Researcher: The surface this nanobody covers is a patch of helices, strands and loops on an archaeal SAM domain-containing protein.

The target sequence is MSYEILWDDKVRDFLRKIHKDESRRIIKKVNSIVDDPRHYLETLVDIRSYKLRIGDFLALIDIDDLKKSISVVLIGHRKEIYKYIQRSGFNKK

The starting nanobody, numbered sequentially along its chain, is QLQLVESGGGLVQAGGSMRLSCAASRNITYVWVGWHRQAPGKQRELVAEIFVDRIDYADSVKGRFTISRDNTKNTVYLQMNSLKVEDTAVYYCAALRYGETEPYWGQGTQVTVSS

Predicted starting complex, target first:
């Protein structure tokens, strides 16, 4: 049974703003993993926190096995996503 | 839109424990979430923060407070043990999303520690 895809509102906004060829590629890639998401995802931190590389983009994904859903929570250019996950939180330094 | 609702505050005797909750309207796994506090006449200060598996604490609460997250409930908790009178403050939950410069803030919950 395939996993349902839940798209965060900021992810939908991002896909609307980039070139249509790129957004189609991203959507196609995410749809391609719904039968066995863990096969295609690299772990980021814990069993519920995964990343998917799509060319120059990186998508951050949560998996909920009980609901049979994957949530695409964040997407952006790889460099910007890594910069964000490495920042020092609420302190600007 | 991200909405944050704090709960769990109240009155507690010094040495006691209390757990605060911050319920978010959306998934917060990849959102910087922090507990801040503001005592009367003082500046708001960061107490604890969490992002994915990264956690950091203010020195004044290390060993006494524990921040955690339950992604199934989109909720961040602050477990406060060994409470002191100087922990008395309004506690605020804040979230900083990717690509945004200003945090979202909750309305705050009062914590009062009596001697």
């Amino acid at each position: 049974m395939s996993y349902e895809i839940l798209w965060d509102d900021k992810v939908r906004d991002f896909l609307r703003k980039i070139h249509k060829d790129e957004s189609r590629r991203i959507i196609k890639k995410v749809n391609s993993i719904v039968d066995d998401p863990r096969h295609y995802l690299e772990t980021l931190v814990d069993i519920r926190s995964y990343k998917l590389r799509i060319g120059d983009f990186l998508a951050l994904i949560d998996i909920d096995d009980l609901k049979k859903s994957i949530s695409v929570v964040l997407i952006g250019h790889r460099k910007e996503i890594y910069k964000y996950i490495q920042r020092s939180g609420f302190n600007k330094k | 839109q991200l909405q944050l609702v704090e709960s769990g505050g109240g009155l507690v005797q010094a040495g006691g424990s209390m757990r605060l909750s911050c319920a978010a309207s959306r998934n917060i796994t990849y959102v910087w979430v922090g507990w801040h506090r503001q005592a009367p006449g003082k500046q708001r200060e960061l107490v604890a923060e969490i992002f994915v598996d990264r956690i950091d604490y203010a020195d004044s609460v290390k060993g006494r407070f524990t921040i955690s997250r339950d992604n199934t409930k989109n909720t961040v908790y602050l477990q406060m043990n060994s409470l002191k009178v100087e922990d008395t403050a309004v506690y605020y939950c804040a979230a900083l999303r990717y690509g945004e410069t200003e945090p979202y803030w909750g309305q705050g919950t009062q914590v009062t520690v009596s001697s």

Modeller: All structures and binding outcomes here are computed, not measured. Each trial is compared with the parent sequence, meaning the best design so far.

Researcher: In the binder's CDR2, R54 hydrogen-bonds to the backbone of target I85. Does R54->D improve binding?

Modeller: No, predicted binding declines sharply, and no reliable pose emerges. Aspartate cannot donate that hydrogen bond, and its negative charge may be unwelcome here.

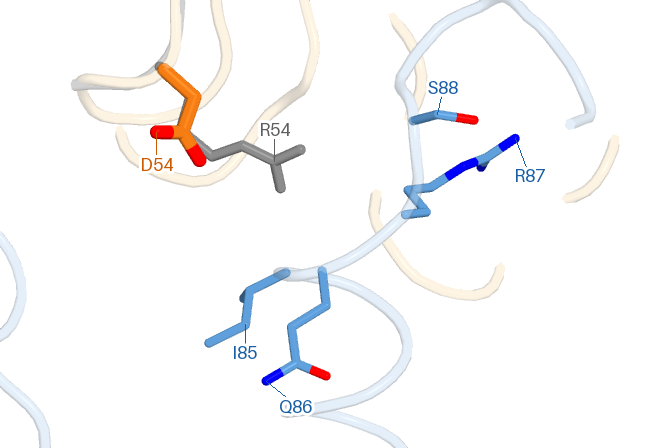
R54->D laid onto the parent's pose, with the old side chain gray, the new one orange and target I85, Q86, R87 and S88 blue. Dashes in these pictures mark polar contacts in a single prediction; some don't hold up in repeat predictions, and the text doesn't count them.

Researcher: Binder E49 touches target F90 and hydrogen-bonds to its backbone. What is the net effect of E49->K + R54->V?

Modeller: Essentially none is predicted. K49 bonds to target S88 and still touches F90, while V54 meets target I47. Arginine is thus dispensable at 54 in this pairing, which suggests the earlier trouble lies with aspartate.

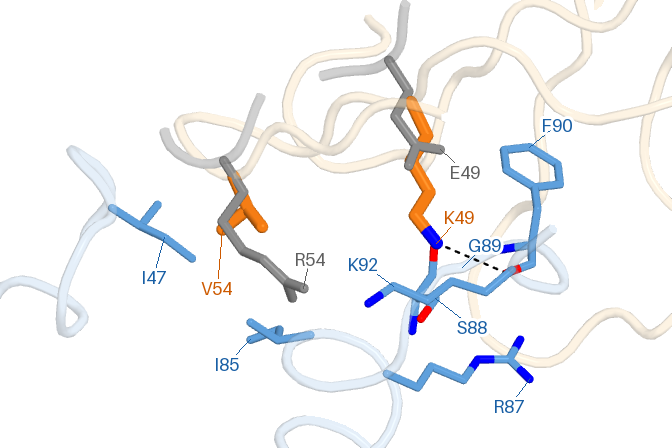
E49->K + R54->V near target I47, I85, S88 and F90.

Researcher: In CDR3, A94 touches target F90. Binder Y98 lies against target L74, E80, I81 and Y84, its backbone bonding to K10. Does A94->L + Y98->M reduce affinity?

Modeller: Yes, predicted affinity falls steeply, with no dependable pose. Leucine may crowd F90, or methionine may replace the ring poorly; the pair leaves that open.

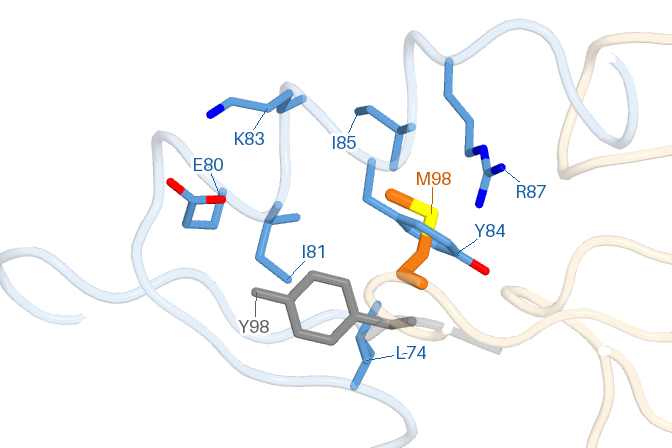
Y98->M laid onto the parent's pose, near target L74, E80, I81 and Y84.

Researcher: Is Y98->T, alone at that same site, a gain-of-affinity swap?

Modeller: No, it greatly reduces predicted affinity, and the binder's placement becomes uncertain. Threonine is probably too short and polar to cover the patch tyrosine occupies.

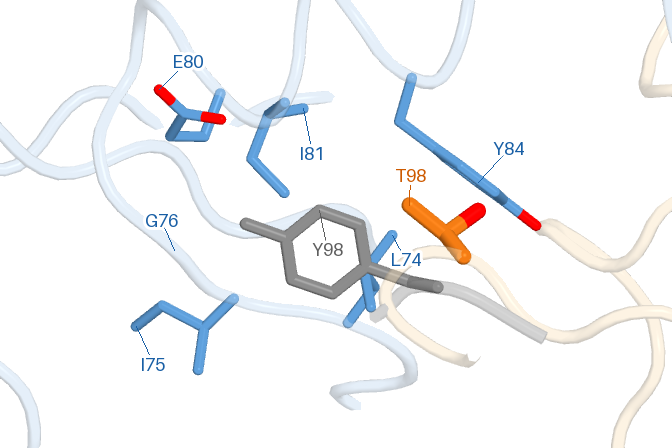
Y98->T laid onto the parent's pose, near target L74, E80, I81 and Y84.

Researcher: In CDR1, Y30 contacts target L44, S49, L60, I61 and V73, and bonds to the backbone of Y50 and I61. Binder V52 touches target V45. Would Y30->H + V52->P be stronger or weaker?

Modeller: Weaker, by prediction, and without a settled pose. Histidine may cover less of that hydrophobic surface, or proline may distort CDR2.

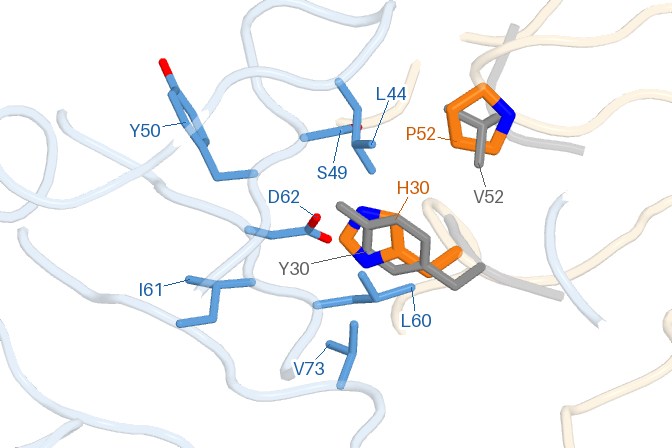
Y30->H + V52->P with target L44, S49, L60, I61 and V73.

Researcher: Binder R97 forms salt bridges with target D8 and D9 and rests against K10. Does R97->L improve binding?

Modeller: No, predicted binding is on a par. L97 only grazes target Y84, and binder R26 also loses its bridge to D9. These charge pairs seem to add little, perhaps because water competes for them.

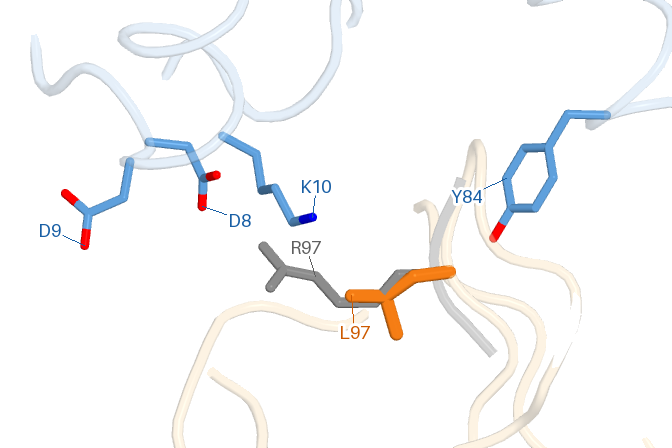
R97->L near target D8, D9, K10 and Y84.

Researcher: What is the net effect of R26->H + Y98->K, replacing the binder's CDR1 bridge to target D9 and its ring beside I81?

Modeller: A large predicted loss, with no trustworthy pose. Burying lysine's charge near target L74 and I81 could be costly, though the swaps are not separated here.

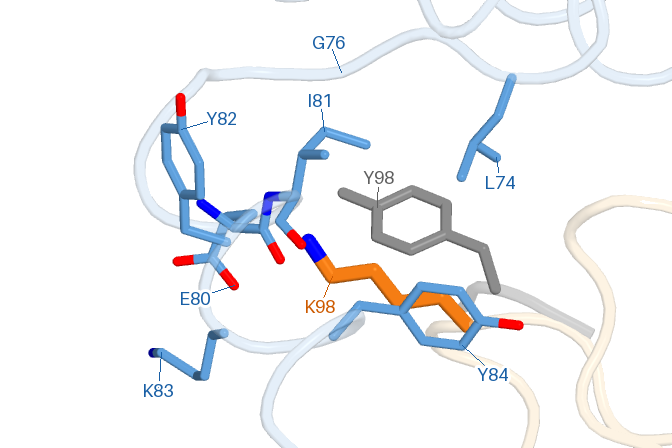
Y98->K laid onto the parent's pose, near target L74, E80, I81 and Y84.

Researcher: Y30->R + V52->L changes the binder residues lying against target L60, V73 and V45. Does it reduce affinity?

Modeller: Yes, modelled affinity seems to decrease, and the contacts cannot be assigned reliably. Arginine may suit that largely nonpolar patch poorly, but the bulkier leucine could also contribute.

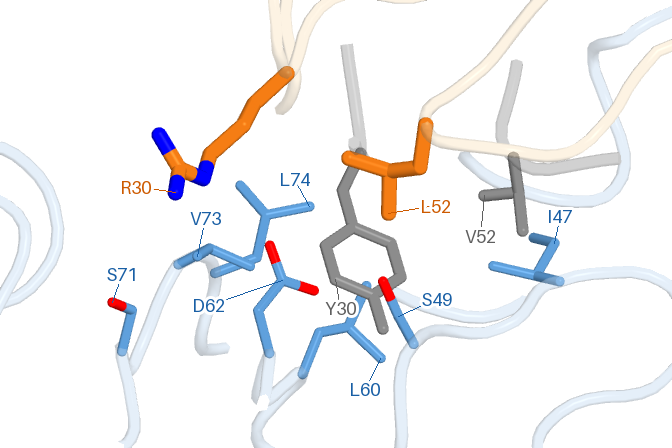
Y30->R + V52->L with target I47, L60, D62 and V73.

Researcher: Is R54->D + Y98->F a gain in affinity? It alters the binder's link to target I85 and its ring beside I81.

Modeller: No, predicted affinity is much reduced, with no clear pose. R54->D alone does similar damage, so this says little about phenylalanine.

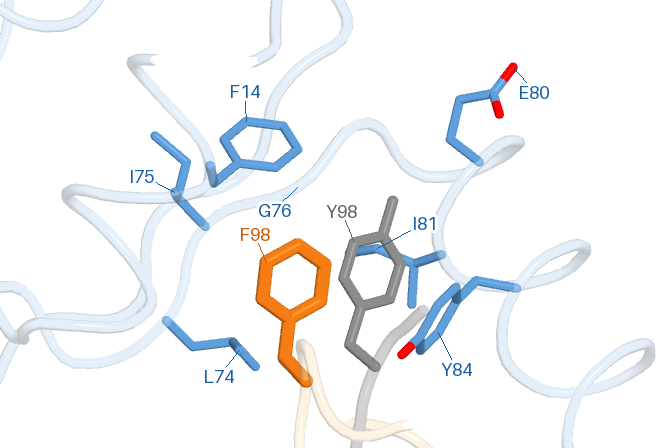
Y98->F among target L74, E80, I81 and Y84.

Researcher: Would R26->Q, removing the charge that pairs with target D9, make a stronger or weaker binder?

Modeller: Neither; the prediction is comparable to before. Q26 has no lasting contact, while binder R54 gains a salt bridge to target D46. The D9 bridge appears expendable.

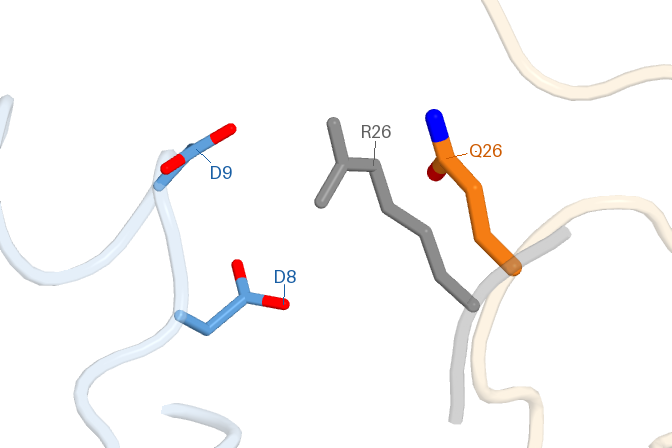
R26->Q near target D8 and D9.

Researcher: Binder L96 touches target F90, and its backbone bonds to Y84. Does L96->Y + Y98->F improve binding?

Modeller: No, predicted binding declines greatly, and no convincing pose forms. Tyrosine's bulk or hydroxyl may fit badly at 96, although two positions change together.

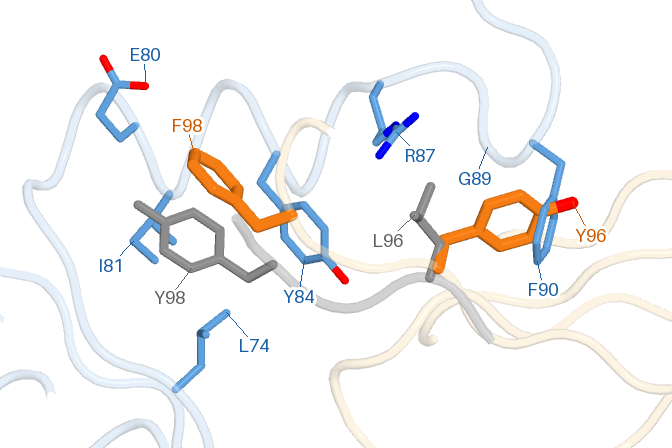
L96->Y + Y98->F laid onto the parent's pose, near target I81, Y84, R87 and F90.

Researcher: What is the net effect of L96->G, which removes the side chain touching target F90?

Modeller: A heavy predicted loss, leaving the pose unresolved. Glycine probably sacrifices packing and loosens the backbone that bonds to target Y84. The starting design remains the parent sequence.

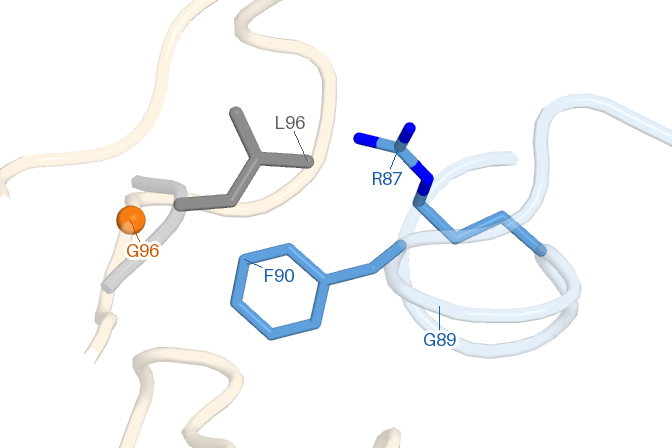
L96->G laid onto the parent's pose, near target R87, G89 and F90.

Researcher: Binder N27 hydrogen-bonds to target D62 and touches V73. Does N27->S + Y98->F reduce affinity?

Modeller: No, predicted affinity increases, and this becomes the parent sequence. S27 makes no consistent contact. F98 keeps tyrosine's packing partners, adds target G76 and bonds through its backbone to Y84, as binder W32 now does. Shedding the hydroxyl may suit this hydrophobic site, but either swap could be responsible.

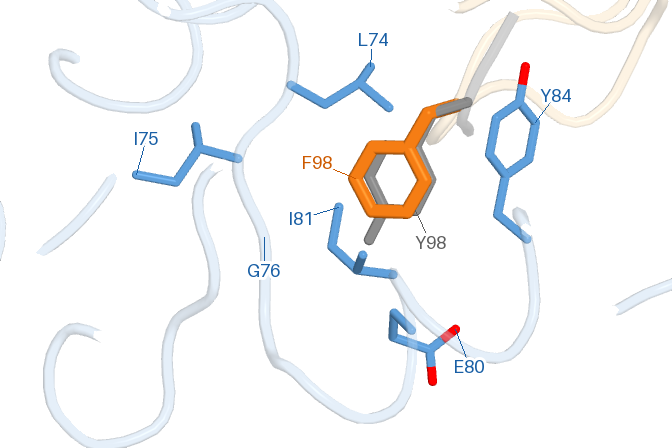
Y98->F among target L74, G76, E80, I81 and Y84.

Researcher: Binder R97 now only brushes target K10 and Y84. Is R97->F a gain-of-affinity swap?

Modeller: Yes, modelled affinity improves, and the swap is carried forward. F97 rests against K10. The ring plausibly lies along lysine's hydrocarbon stem without arginine's like charge, a contact leucine does not make in the earlier parent.

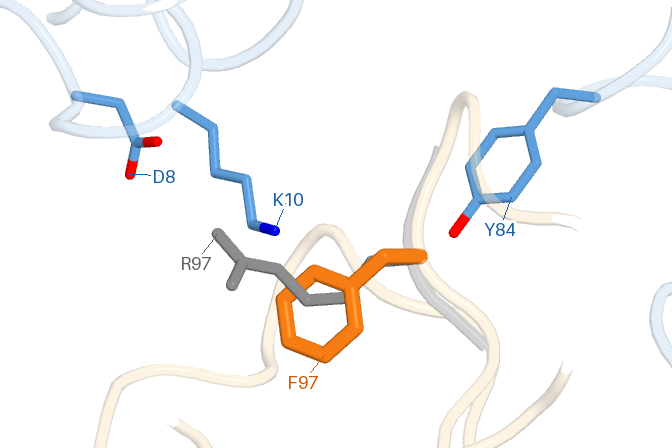
R97->F near target D8, K10 and Y84.

Researcher: Binder F98 contacts target G76, E80, I81 and Y84, and binder P103 touches target F90. Would F98->R + P103->Q be stronger or weaker?

Modeller: Much weaker in the prediction, with no reliable placement. That fits a preference for an uncharged ring at 98, though losing proline may also unsettle CDR3.

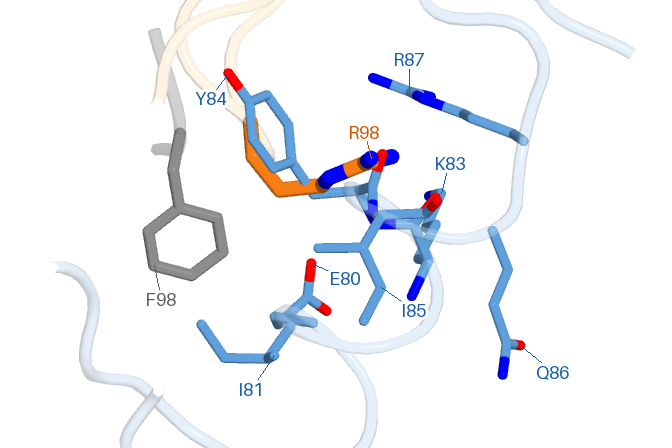
F98->R laid onto the parent's pose, near target E80, I81 and Y84.

Researcher: In this parent, binder Y30 hydrogen-bonds to target D62 and touches V73. Does Y30->M + F98->L, replacing both rings, improve binding?

Modeller: No, predicted binding declines steeply. M30 touches target L60 and V73 but lacks the D62 bond, while L98 meets target L74, E80, I81 and Y84. Hydrophobic contact alone seems insufficient at one or both positions.

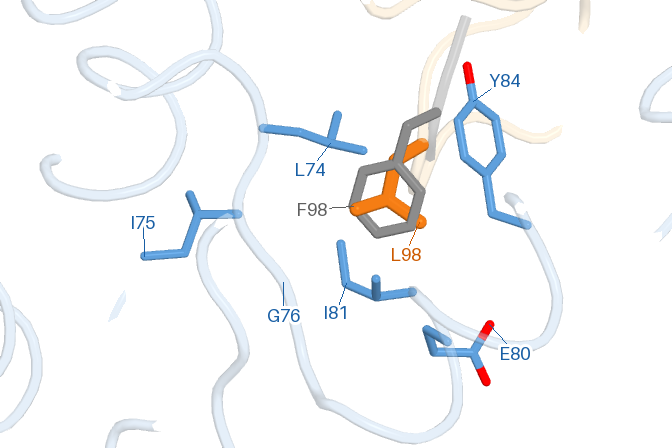
F98->L among target L74, E80, I81 and Y84.

Researcher: Binder W32 lies against target Y84 and G89, and binder L96 against G89 and F90. Both hydrogen-bond to Y84. What is the net effect of W32->L + L96->F?

Modeller: A predicted net gain, so both join the parent sequence. L32 and F96 keep their backbone bonds to Y84 and now press against target R87, while binder Y30 gains target S49 and L74. Shrinking one side chain while enlarging the other may accommodate this target loop better.

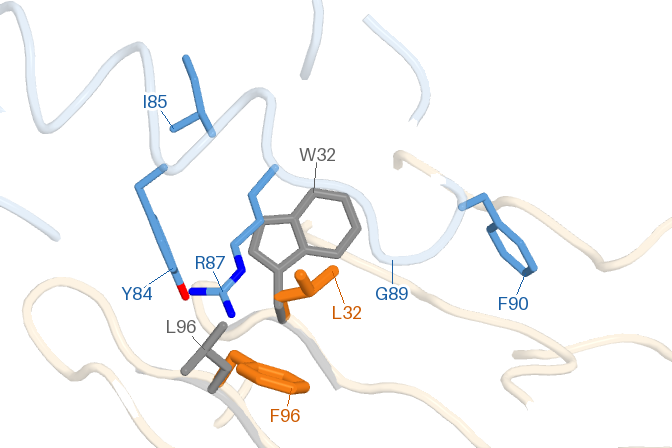
W32->L + L96->F near target Y84, R87, G89 and F90.

Researcher: Binder E49 now bonds to target S88 and the G89 backbone, and touches F90. Does E49->K + F96->Y, which also alters the ring on R87, reduce affinity?

Modeller: Yes, computed affinity drops sharply. K49 trades those bonds for one to the R87 backbone, and Y96 no longer packs against R87. E49->K is tolerated in an earlier pairing and both trials with Y96 fare badly, so the hydroxyl is suspect. However, E49 may matter more in this parent.

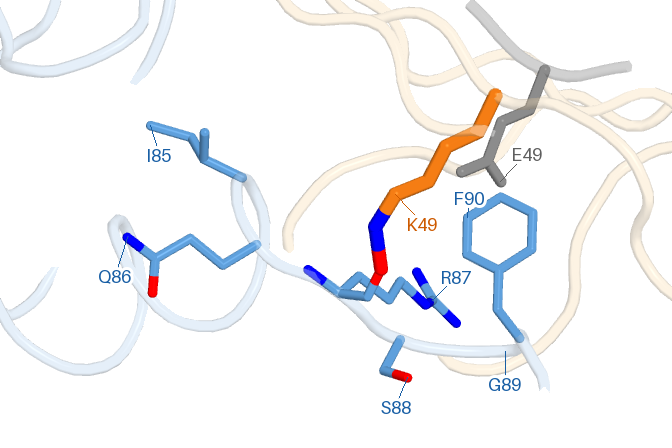
E49->K near target R87, S88, G89 and F90.

Researcher: Binder V31 just skims target Y84. Is V31->I + E49->A a gain in affinity?

Modeller: No, it reduces predicted affinity by a wide margin. I31 still hardly reaches Y84, while A49 touches target S88 but loses the hydrogen bonds and the F90 contact. Those losses are the likelier cause, though isoleucine's effect is not isolated.

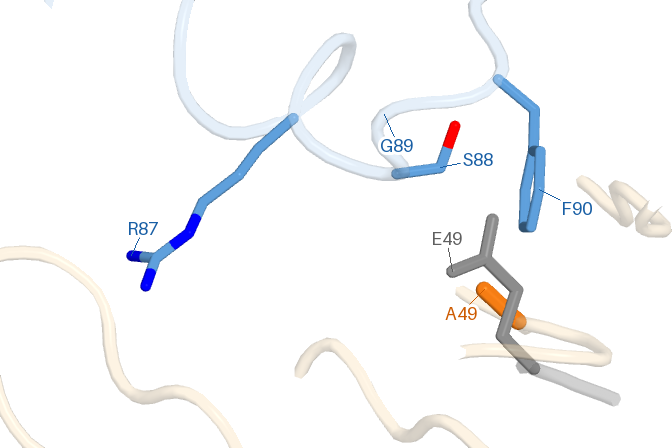
E49->A near target R87, S88, G89 and F90.

Researcher: Which design ranks highest overall?

Modeller: The one carrying N27->S + W32->L + L96->F + R97->F + Y98->F. It is predicted to bind far better than the start, with a confidently modelled interface.

Its sequence is QLQLVESGGGLVQAGGSMRLSCAASRSITYVLVGWHRQAPGKQRELVAEIFVDRIDYADSVKGRFTISRDNTKNTVYLQMNSLKVEDTAVYYCAAFFFGETEPYWGQGTQVTVSS

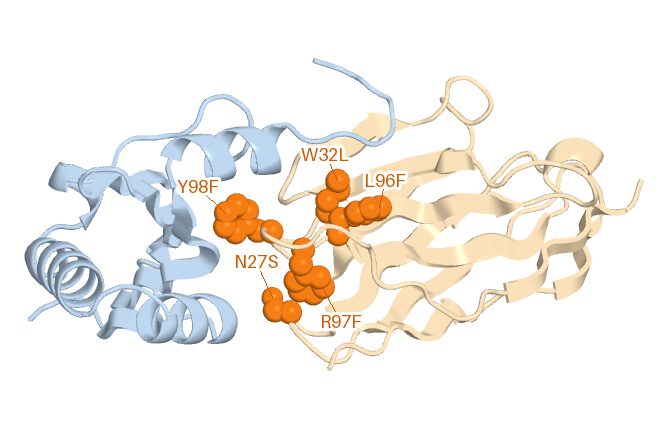
The whole final complex, with the target pale blue, the binder pale orange and side chains that differ from the start as orange spheres.

Researcher: What does this target want from a binder?

Modeller: The predictions favor an aromatic CDR3, with F96 against target R87, F97 against K10, and F98 among G76, E80, I81 and Y84. They favor L32 alongside F96, both holding Y84 through their backbones. Of these swaps, only R97->F shows its benefit alone.

They also favor keeping binder Y30, which combines packing with bonds to target S49 and D62, and binder E49, which bonds to the target's S88 and G89 loop, though that evidence comes from paired swaps. Salt bridges to target D8 and D9 appear optional.

The clearest things to avoid in the binder are aspartate at 54, glycine at 96 and threonine at 98. Paired swaps also argue against tyrosine at 96, and every variant lacking an aromatic ring at 98 is predicted to bind far worse.